The target is a virulence factor domain-containing protein from Actinomycetota.

Target sequence: MSRRRTAELVVIWWRDIPAQVNAQLGRERHQIVLPERFQRAIDRAKRKAGITTAAADVAQWRRRSRPLTGDPAEAAAGEARRLEELYDRSRLARIAANGGHDPAGAESPHDTAPAASSPTPPSPEEIP

Starting nanobody, numbered sequentially along the chain: EVQLVESGGGLVQAGGSLRLSCVASGIGSSSHSQAWYRQPPGNERDWVATIKRDGTTTADSVKGRFTVSRDNAKNTLYLQMNSLEPEDTATYYCWDRYEIIWGQGTLVTVSS

Co-folded model of the target and the binder:
């Protein structure tokens, strides 16, 4: 399975809140968890949306991917910085208060194609 | 291609103990947040316990009886289940938040 593999940058979202960045090339993986304020926003969004079951929470996770060039570790770090700047405290608070939906529309131009290959449902992390 | 494989399920009498294992395979994967869920027959999948870098959390229904732990050198997540009761009968799944994947599940049956 070593057919020409394109390096990919993958961001993991709960609704419109990003949680982590993965950079993948073949079996090489670089994962960056975004700062804790992102998880806190997700937790607040779950409460606001009334999501109380594993099945409901799992249905909200999304993968967004795009091809990357250059070093995967540097690409992952760069995207994490971009997301931290784009999703400041004020923006996260608004999205969380709206149940995880960003009322300003799609967060970026990259949120238009099919949500990529959406695999099996994920699970929540439960800490109120 | 990260995979999670659960094992250790089986038939056990009430009051007994079992330890479940979940082996993760993959290159460069670092365990940041992993969890156990269970699906009782005919019911929805329920959260059981989560382990993160800074500690663990456990559902109230199993607190004091179940303990989640992790061996990072072996990429293995464990669930130690003590004082088992028939209501603990379920298929147990492990979950990795950052990979957004489930294991295939391992069945635990607790008999009276």
């Amino acid at each position: 399975m070593s057919r020409r593999r394109t390096a990919e940058l993958v961001v993991i979202w709960w609704r419109d809140i990003p949680a982590q960045v993965n950079a993948q090339l073949g079996r090489e993986r670089h994962q960056i968890v975004l700062p804790e304020r992102f998880q806190r926003a997700i937790d607040r969004a779950k409460r606001k949306a009334g999501i109380t079951t594993a099945a409901a929470d799992v249905a909200q996770w999304r993968r967004r991917s795009r091809p990357l060039t250059g070093d995967p570790a540097e690409a992952a770090a760069g995207e994490a910085r971009r997301l931290e700047e784009l999703y400041d405290r004020s923006r996260l608070a608004r999205i969380a208060a709206n149940g995880g939906h960003d009322p300003a529309g799609a967060e970026s131009p990259h949120d238009t194609a099919p949500a990529a290959s959406s695999p099996t449902p994920p699970s929540p992390e439960e800490i109120p | 291609e990260v995979q999670l494989v659960e094992s250790g399920g089986g038939l056990v009498q009430a009051g007994g103990s079992l330890r479940l294992s979940c082996v993760a395979s993959g290159i460069g994967s670092s365990s940041h947040s992993q969890a156990w869920y269970r699906q009782p027959p005919g019911n929805e999948r329920d959260w059981v316990a989560t382990i993160k870098r800074d500690g663990t959390t456990t559902a109230d229904s199993v607190k004091g009886r179940f303990t989640v732990s992790r061996d990072n050198a072996k990429n293995t997540l464990y669930l130690q289940m003590n004082s088992l009761e028939p209501e603990d009968t379920a298929t147990y799944y492990c979950w990795d938040r950052y990979e957004i994947i489930w294991g295939q599940g391992t069945l635990v049956t607790v008999s009276s």

All structures and effects described here come from a structural model and, though plausible, have not been verified by experiment.

## Mutant 1: D54S

The swap D54S in CDR2 is predicted to impair binding. The binder's D54 has no lasting contact with the target, yet replacing its carboxylate with a neutral hydroxyl leaves the model unable to place the binder reliably. The contacts do not explain this, and the starting design remains the incumbent.

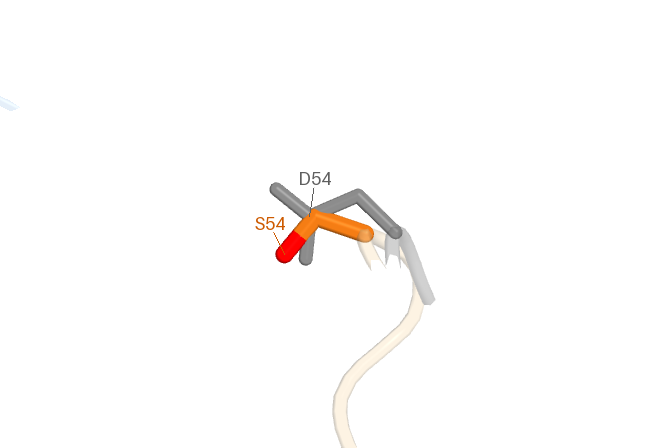
D54S is overlaid on the earlier pose, with the old side chain gray, the new one orange and no target residue (blue in other close-ups) near enough to draw. These views use one predicted model apiece and draw its polar contacts as dashes; the text goes by what most predictions agree on, which may be fewer bonds.

## Mutant 2: Y98R and E99D

Together, the CDR3 swaps Y98R and E99D have a negative predicted effect. The binder's Y98 lies against target Q20 and V33, its backbone hydrogen-bonding to N22, while E99 forms a salt bridge with target R29. The mutant has no dependable pose. Trading an aromatic ring for a positive charge near an arginine could be costly, but neither swap is isolated. Both are dropped.

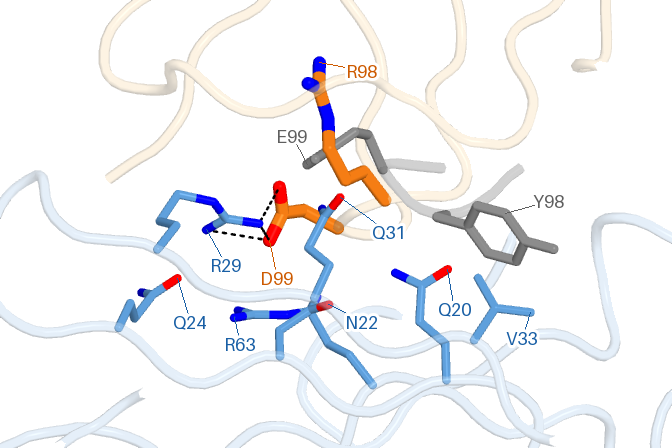
Y98R and E99D are shown with target Q20, N22, R29, V33 and R63.

## Mutant 3: T50V

T50V, in CDR2, is predicted to destabilize the complex. The binder's T50 only grazes target E125. Valine keeps the branched shape but lacks the hydroxyl, and the pose becomes uncertain. A small polar residue may suit this acidic neighborhood, though so faint a contact is thin evidence. Threonine stays.

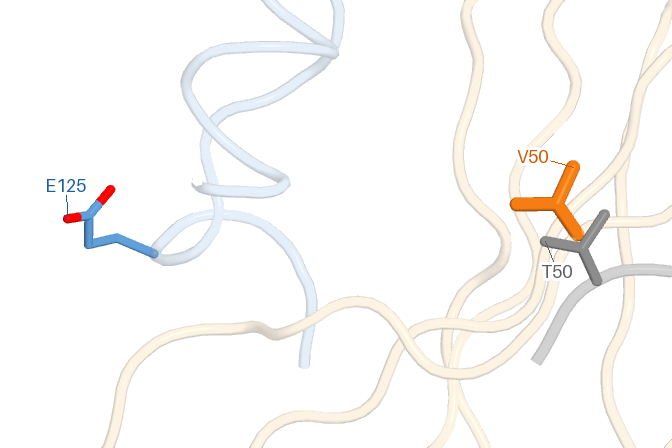
T50V is shown beside target E125.

## Mutant 4: R97L

For R97L in CDR3, the predicted effect is negative. The binder's arginine hydrogen-bonds to Q39 on a target helix and rests against target W61. Leucine cannot make that hydrogen bond, which may be part of why no clear pose emerges. The incumbent stands.

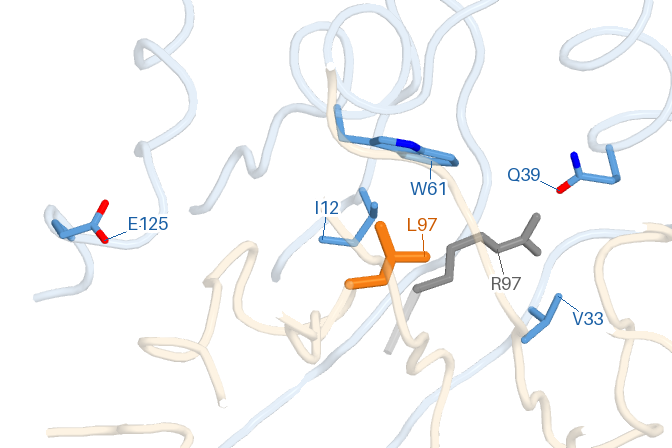
R97L is shown with target I12, V33, Q39, W61 and E125.

## Mutant 5: S33Y and R97L

Combining S33Y in CDR1 with R97L leaves predicted binding about the same. The binder's S33 hydrogen-bonds to target E125, whereas Y33 finds no regular partner. In a shifted pose, L97 nestles against the hydrophobic target residues I12 and W61, and the binder's Y98 gains contact with target R29. The new packing may offset the lost hydrogen bonds, so leucine is tolerable in this setting. Neither swap is kept.

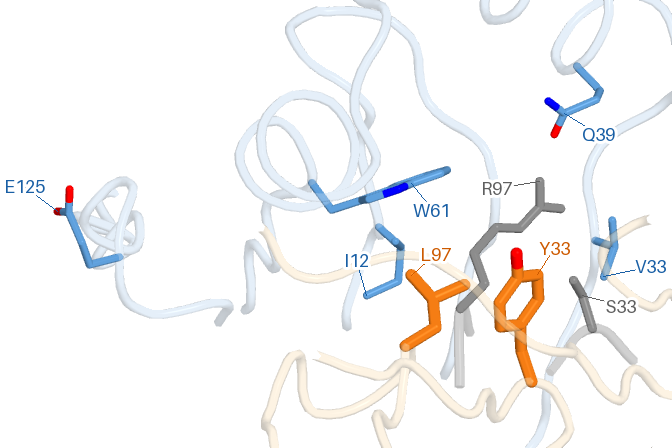
S33Y and R97L are shown with target I12, Q39, W61 and E125.

## Mutant 6: T57L and E99D

Pairing T57L in CDR2 with E99D is predicted to impair binding. In the incumbent, T57 brushes target E126 and E99 pairs with target R29. The mutant puts a hydrophobic group near an acid and shortens the salt-bridging side chain, and it cannot be positioned with confidence. Either swap could be responsible, and both are discarded.

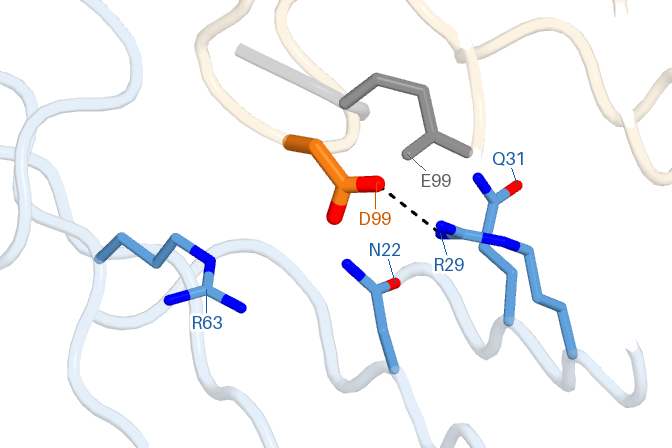
E99D is shown with target N22, R29, Q31 and R63.

## Mutant 7: I101E

The CDR3 swap I101E is predicted to improve binding. Neither isoleucine nor glutamate holds a contact with the target here, so the benefit appears indirect. The pose shifts: the binder's I27 meets target Q24, its R97 hydrogen-bonds to target Q20, and its Y98 hydrogen-bonds to target R63. A charged side chain may suit a position outside the interface better than a hydrophobic one. This mutant becomes the incumbent.

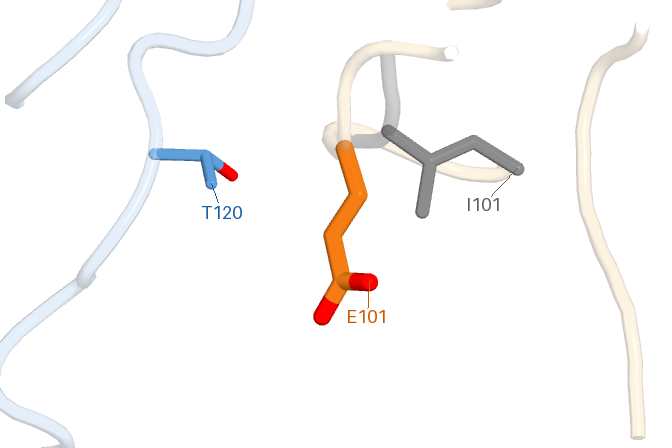
I101E is shown near target T120, with the old binder overlaid on the new pose.

## Mutant 8: S30V and R97E

S30V in CDR1 and R97E are together predicted to destabilize the complex severely. The binder's S30 only skims target Q31, but R97 hydrogen-bonds to target Q20 and lies against W61. The mutant yields no trustworthy pose. Charge reversal beside an aromatic ring is a plausible cause, although the valine may contribute. Neither is retained.

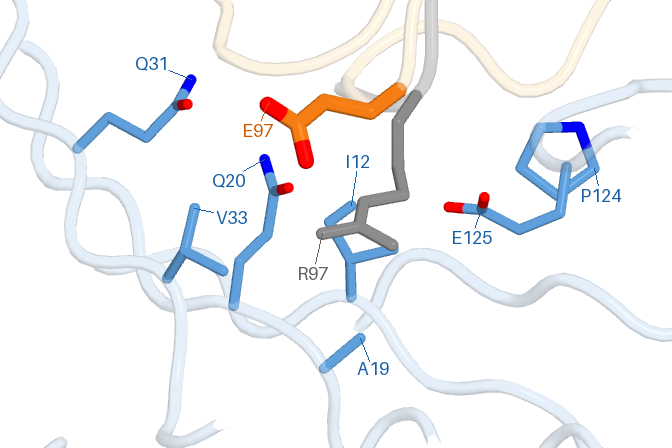
R97E is overlaid on the earlier pose, with target I12, Q20, V33 and E125.

## Mutant 9: Y98H

With Y98H, the predicted effect is negative. The incumbent's tyrosine spans target V10, I12, N22, R29 and R63 and hydrogen-bonds to Q24 and R63. Histidine touches and hydrogen-bonds to only N22 and R29. The binder's W95 gains contact with target P121, but its I27 and I100 lose target Q24 and R62, respectively. The smaller ring seems unable to cover this broad site, and tyrosine stays.

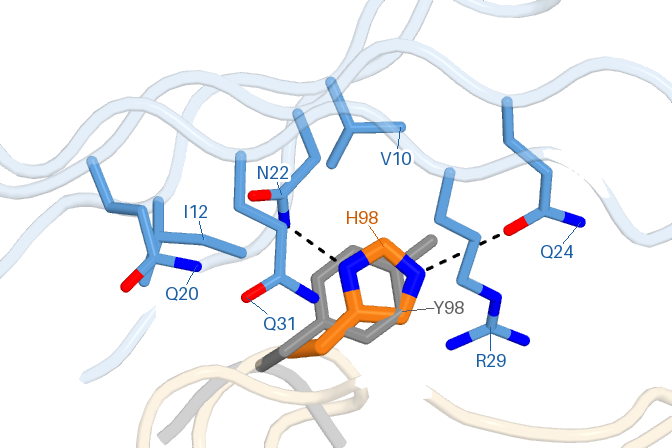
Y98H is shown with target V10, I12, N22, Q24 and R29.

## Mutant 10: T50H and K52H

The CDR2 swaps T50H and K52H are predicted to impair binding greatly. The binder's T50 is at the fringe of target E126, while K52 forms salt bridges with target E125 and E126. Histidine is bulkier than threonine, and shorter than lysine and mostly uncharged. Crowding or lost charge pairing could therefore explain why the pose becomes unreliable. The incumbent is unchanged.

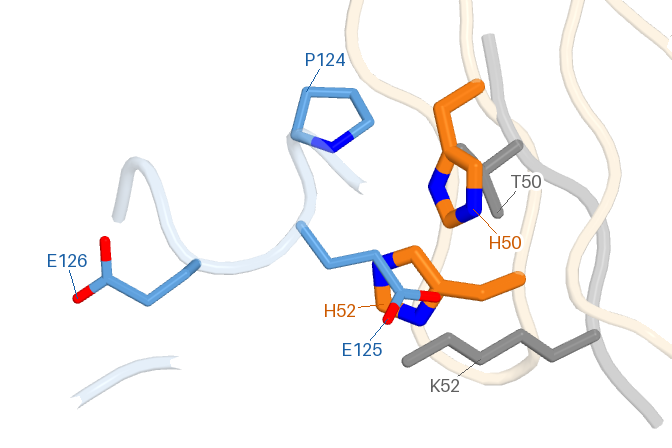
T50H and K52H are shown with target P124, E125 and E126.

## Mutant 11: E99D

Made alone on the incumbent carrying I101E, E99D is predicted to stabilize the complex. The binder's E99 now makes only glancing contact with target R29 and R63, whereas the shorter aspartate forms a salt bridge with R63. The binder's W47 gains target I127, though I27 loses target Q24. Its Y98 trades contact with target V10 and a hydrogen bond to R63 for contact with Q31 and a backbone hydrogen bond to N22.

This swap's earlier setbacks may thus reflect its companion swaps or the earlier background. The mutant is the new incumbent.

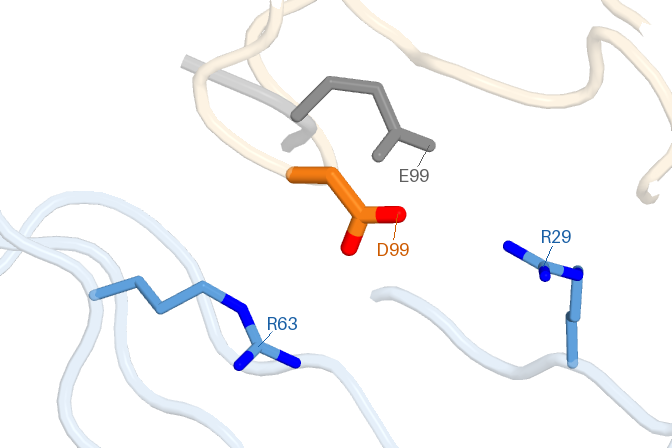
E99D is shown with target R29 and R63.

## Mutant 12: T50Y

T50Y has a strongly negative predicted effect. The incumbent's T50 has no persistent target contact to lose, yet with tyrosine the model finds no convincing pose. Since valine and histidine also appear in poorer mutants, the binder may need both small size and polarity here. The swap is dropped.

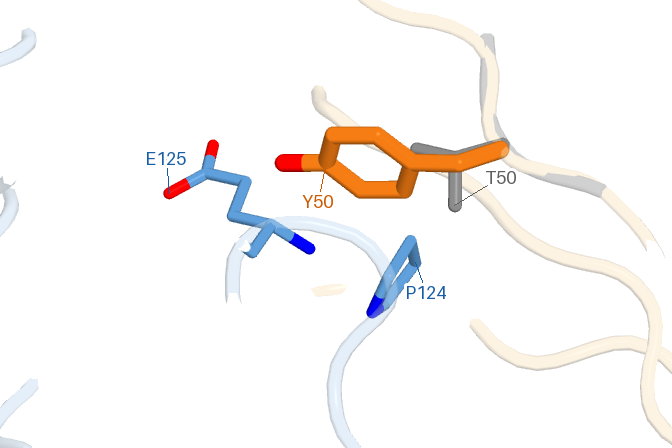
T50Y is overlaid on the earlier pose, near target P124 and E125.

## Mutant 13: I27V and S29E

In CDR1, I27V and S29E together are predicted to improve binding. Beforehand, the binder's I27 just reaches target R29, and S29 has no stable partner. Now V27 makes backbone-to-backbone hydrogen bonds with target R27 and R29 and rests against E28. The binder's E29 pairs its backbone with that of target R29 and hydrogen-bonds to the backbone of Q31.

CDR1 thus appears to line up along a target strand, though neither swap can be credited alone. Elsewhere, the binder's E44 meets target A55, and D99 loses its salt bridge to target R63. This mutant takes over as the incumbent.

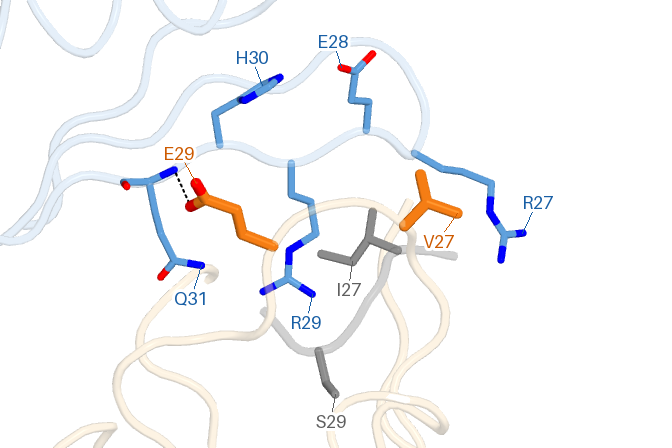
I27V and S29E are shown along target R27 to Q31, with the old binder overlaid on the new pose.

## Mutant 14: E29D and R97L

A large negative effect is predicted for E29D with R97L. The binder's D29 loses the glutamate's hydrogen bonds and merely grazes target R29. L97 again lies against target I12 and W61, giving up the hydrogen bond to Q39. As the pose shifts, the binder's D99 regains its salt bridge to target R63, but E44 and W47 lose target A55 and I127, respectively. Weaker strand pairing is a plausible cause, though the leucine may share responsibility. Both swaps are discarded.

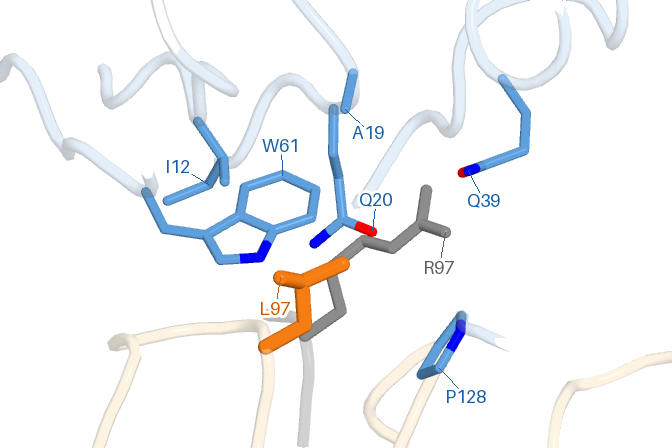
R97L is shown with target I12, Q20, Q39 and W61.

## Mutant 15: D54S

On the present incumbent, D54S has an essentially neutral predicted effect. Neither residue engages the target, although the binder's E29 gains contact with target Q31 and its R97 with target I12. The penalty seen in the starting design apparently depends on the background. Aspartate is retained.

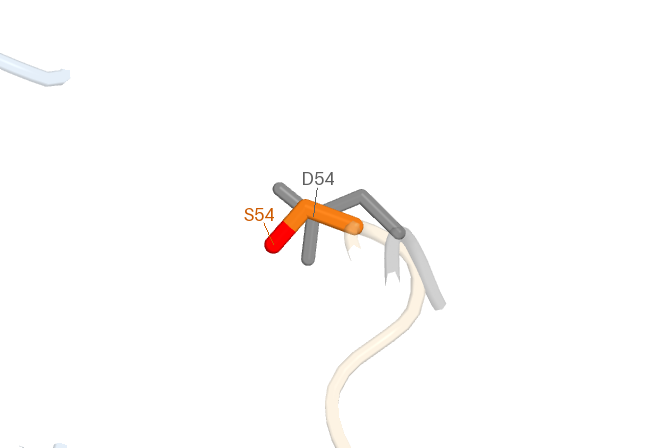
D54S is shown with no target residue close enough to draw.

## Mutant 16: K52R

K52R in CDR2 is predicted to destabilize the complex. Both side chains are positive and only brush target Q39, while the binder's E44 loses contact with target A55. The bulkier arginine may nudge the binder, but the contacts offer no clear explanation. Lysine stays.

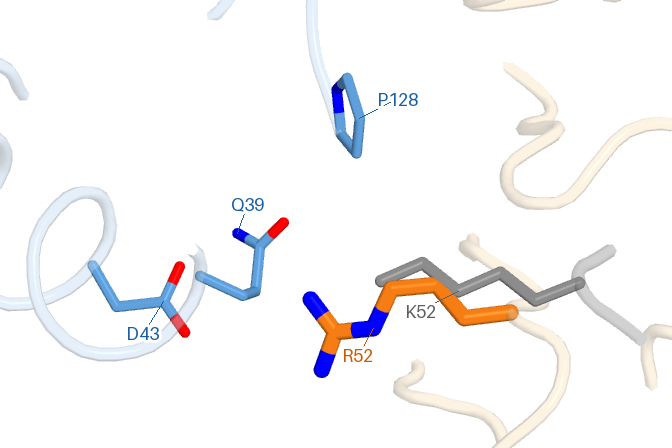
K52R is shown with target Q39, D43 and P128.

## What the target favors

The best design is mutant 13, which carries I27V, S29E, E99D and I101E. It is predicted to bind far better than the starting design, with moderate confidence in the modelled interface.

Final sequence: EVQLVESGGGLVQAGGSLRLSCVASGVGESSHSQAWYRQPPGNERDWVATIKRDGTTTADSVKGRFTVSRDNAKNTLYLQMNSLEPEDTATYYCWDRYDIEWGQGTLVTVSS

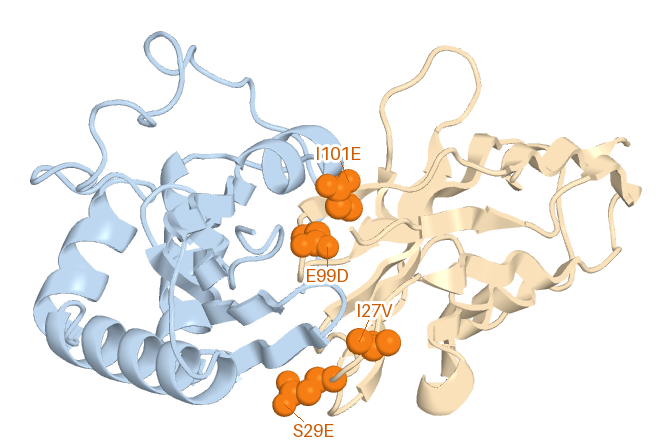
The final complex is shown with the target pale blue, the binder pale orange and the changed side chains as orange spheres.

The predictions favor a CDR1 that hydrogen-bonds along target R27 to Q31, using the binder's V27 and E29 and the backbones of S30 and H32. In CDR3, they favor a large, polar aromatic at 98, where tyrosine reaches target N22, Q24, R29 and Q31. A long hydrogen-bond donor suits 97, facing target Q39, and the binder's D96 pairs with target R29. Acids are preferred at binder positions 99 and 101, although neither holds a lasting contact in the final complex.

Hydrophobic and aromatic side chains supply much of the rest, though these were not varied. The binder's W95, I100 and W102 cover target I12, V58 and W61, while its framework Y37 and W47 span target A54, V58, E126 and I127.

The predictions argue against replacing the binder's Y98 or K52, putting bulky or nonpolar residues at 50, and combining a loss of R97 with a shorter acid at 29 or valine at 30. They also favor judging each swap in its current background, since the same change can fare differently as the binder changes around it.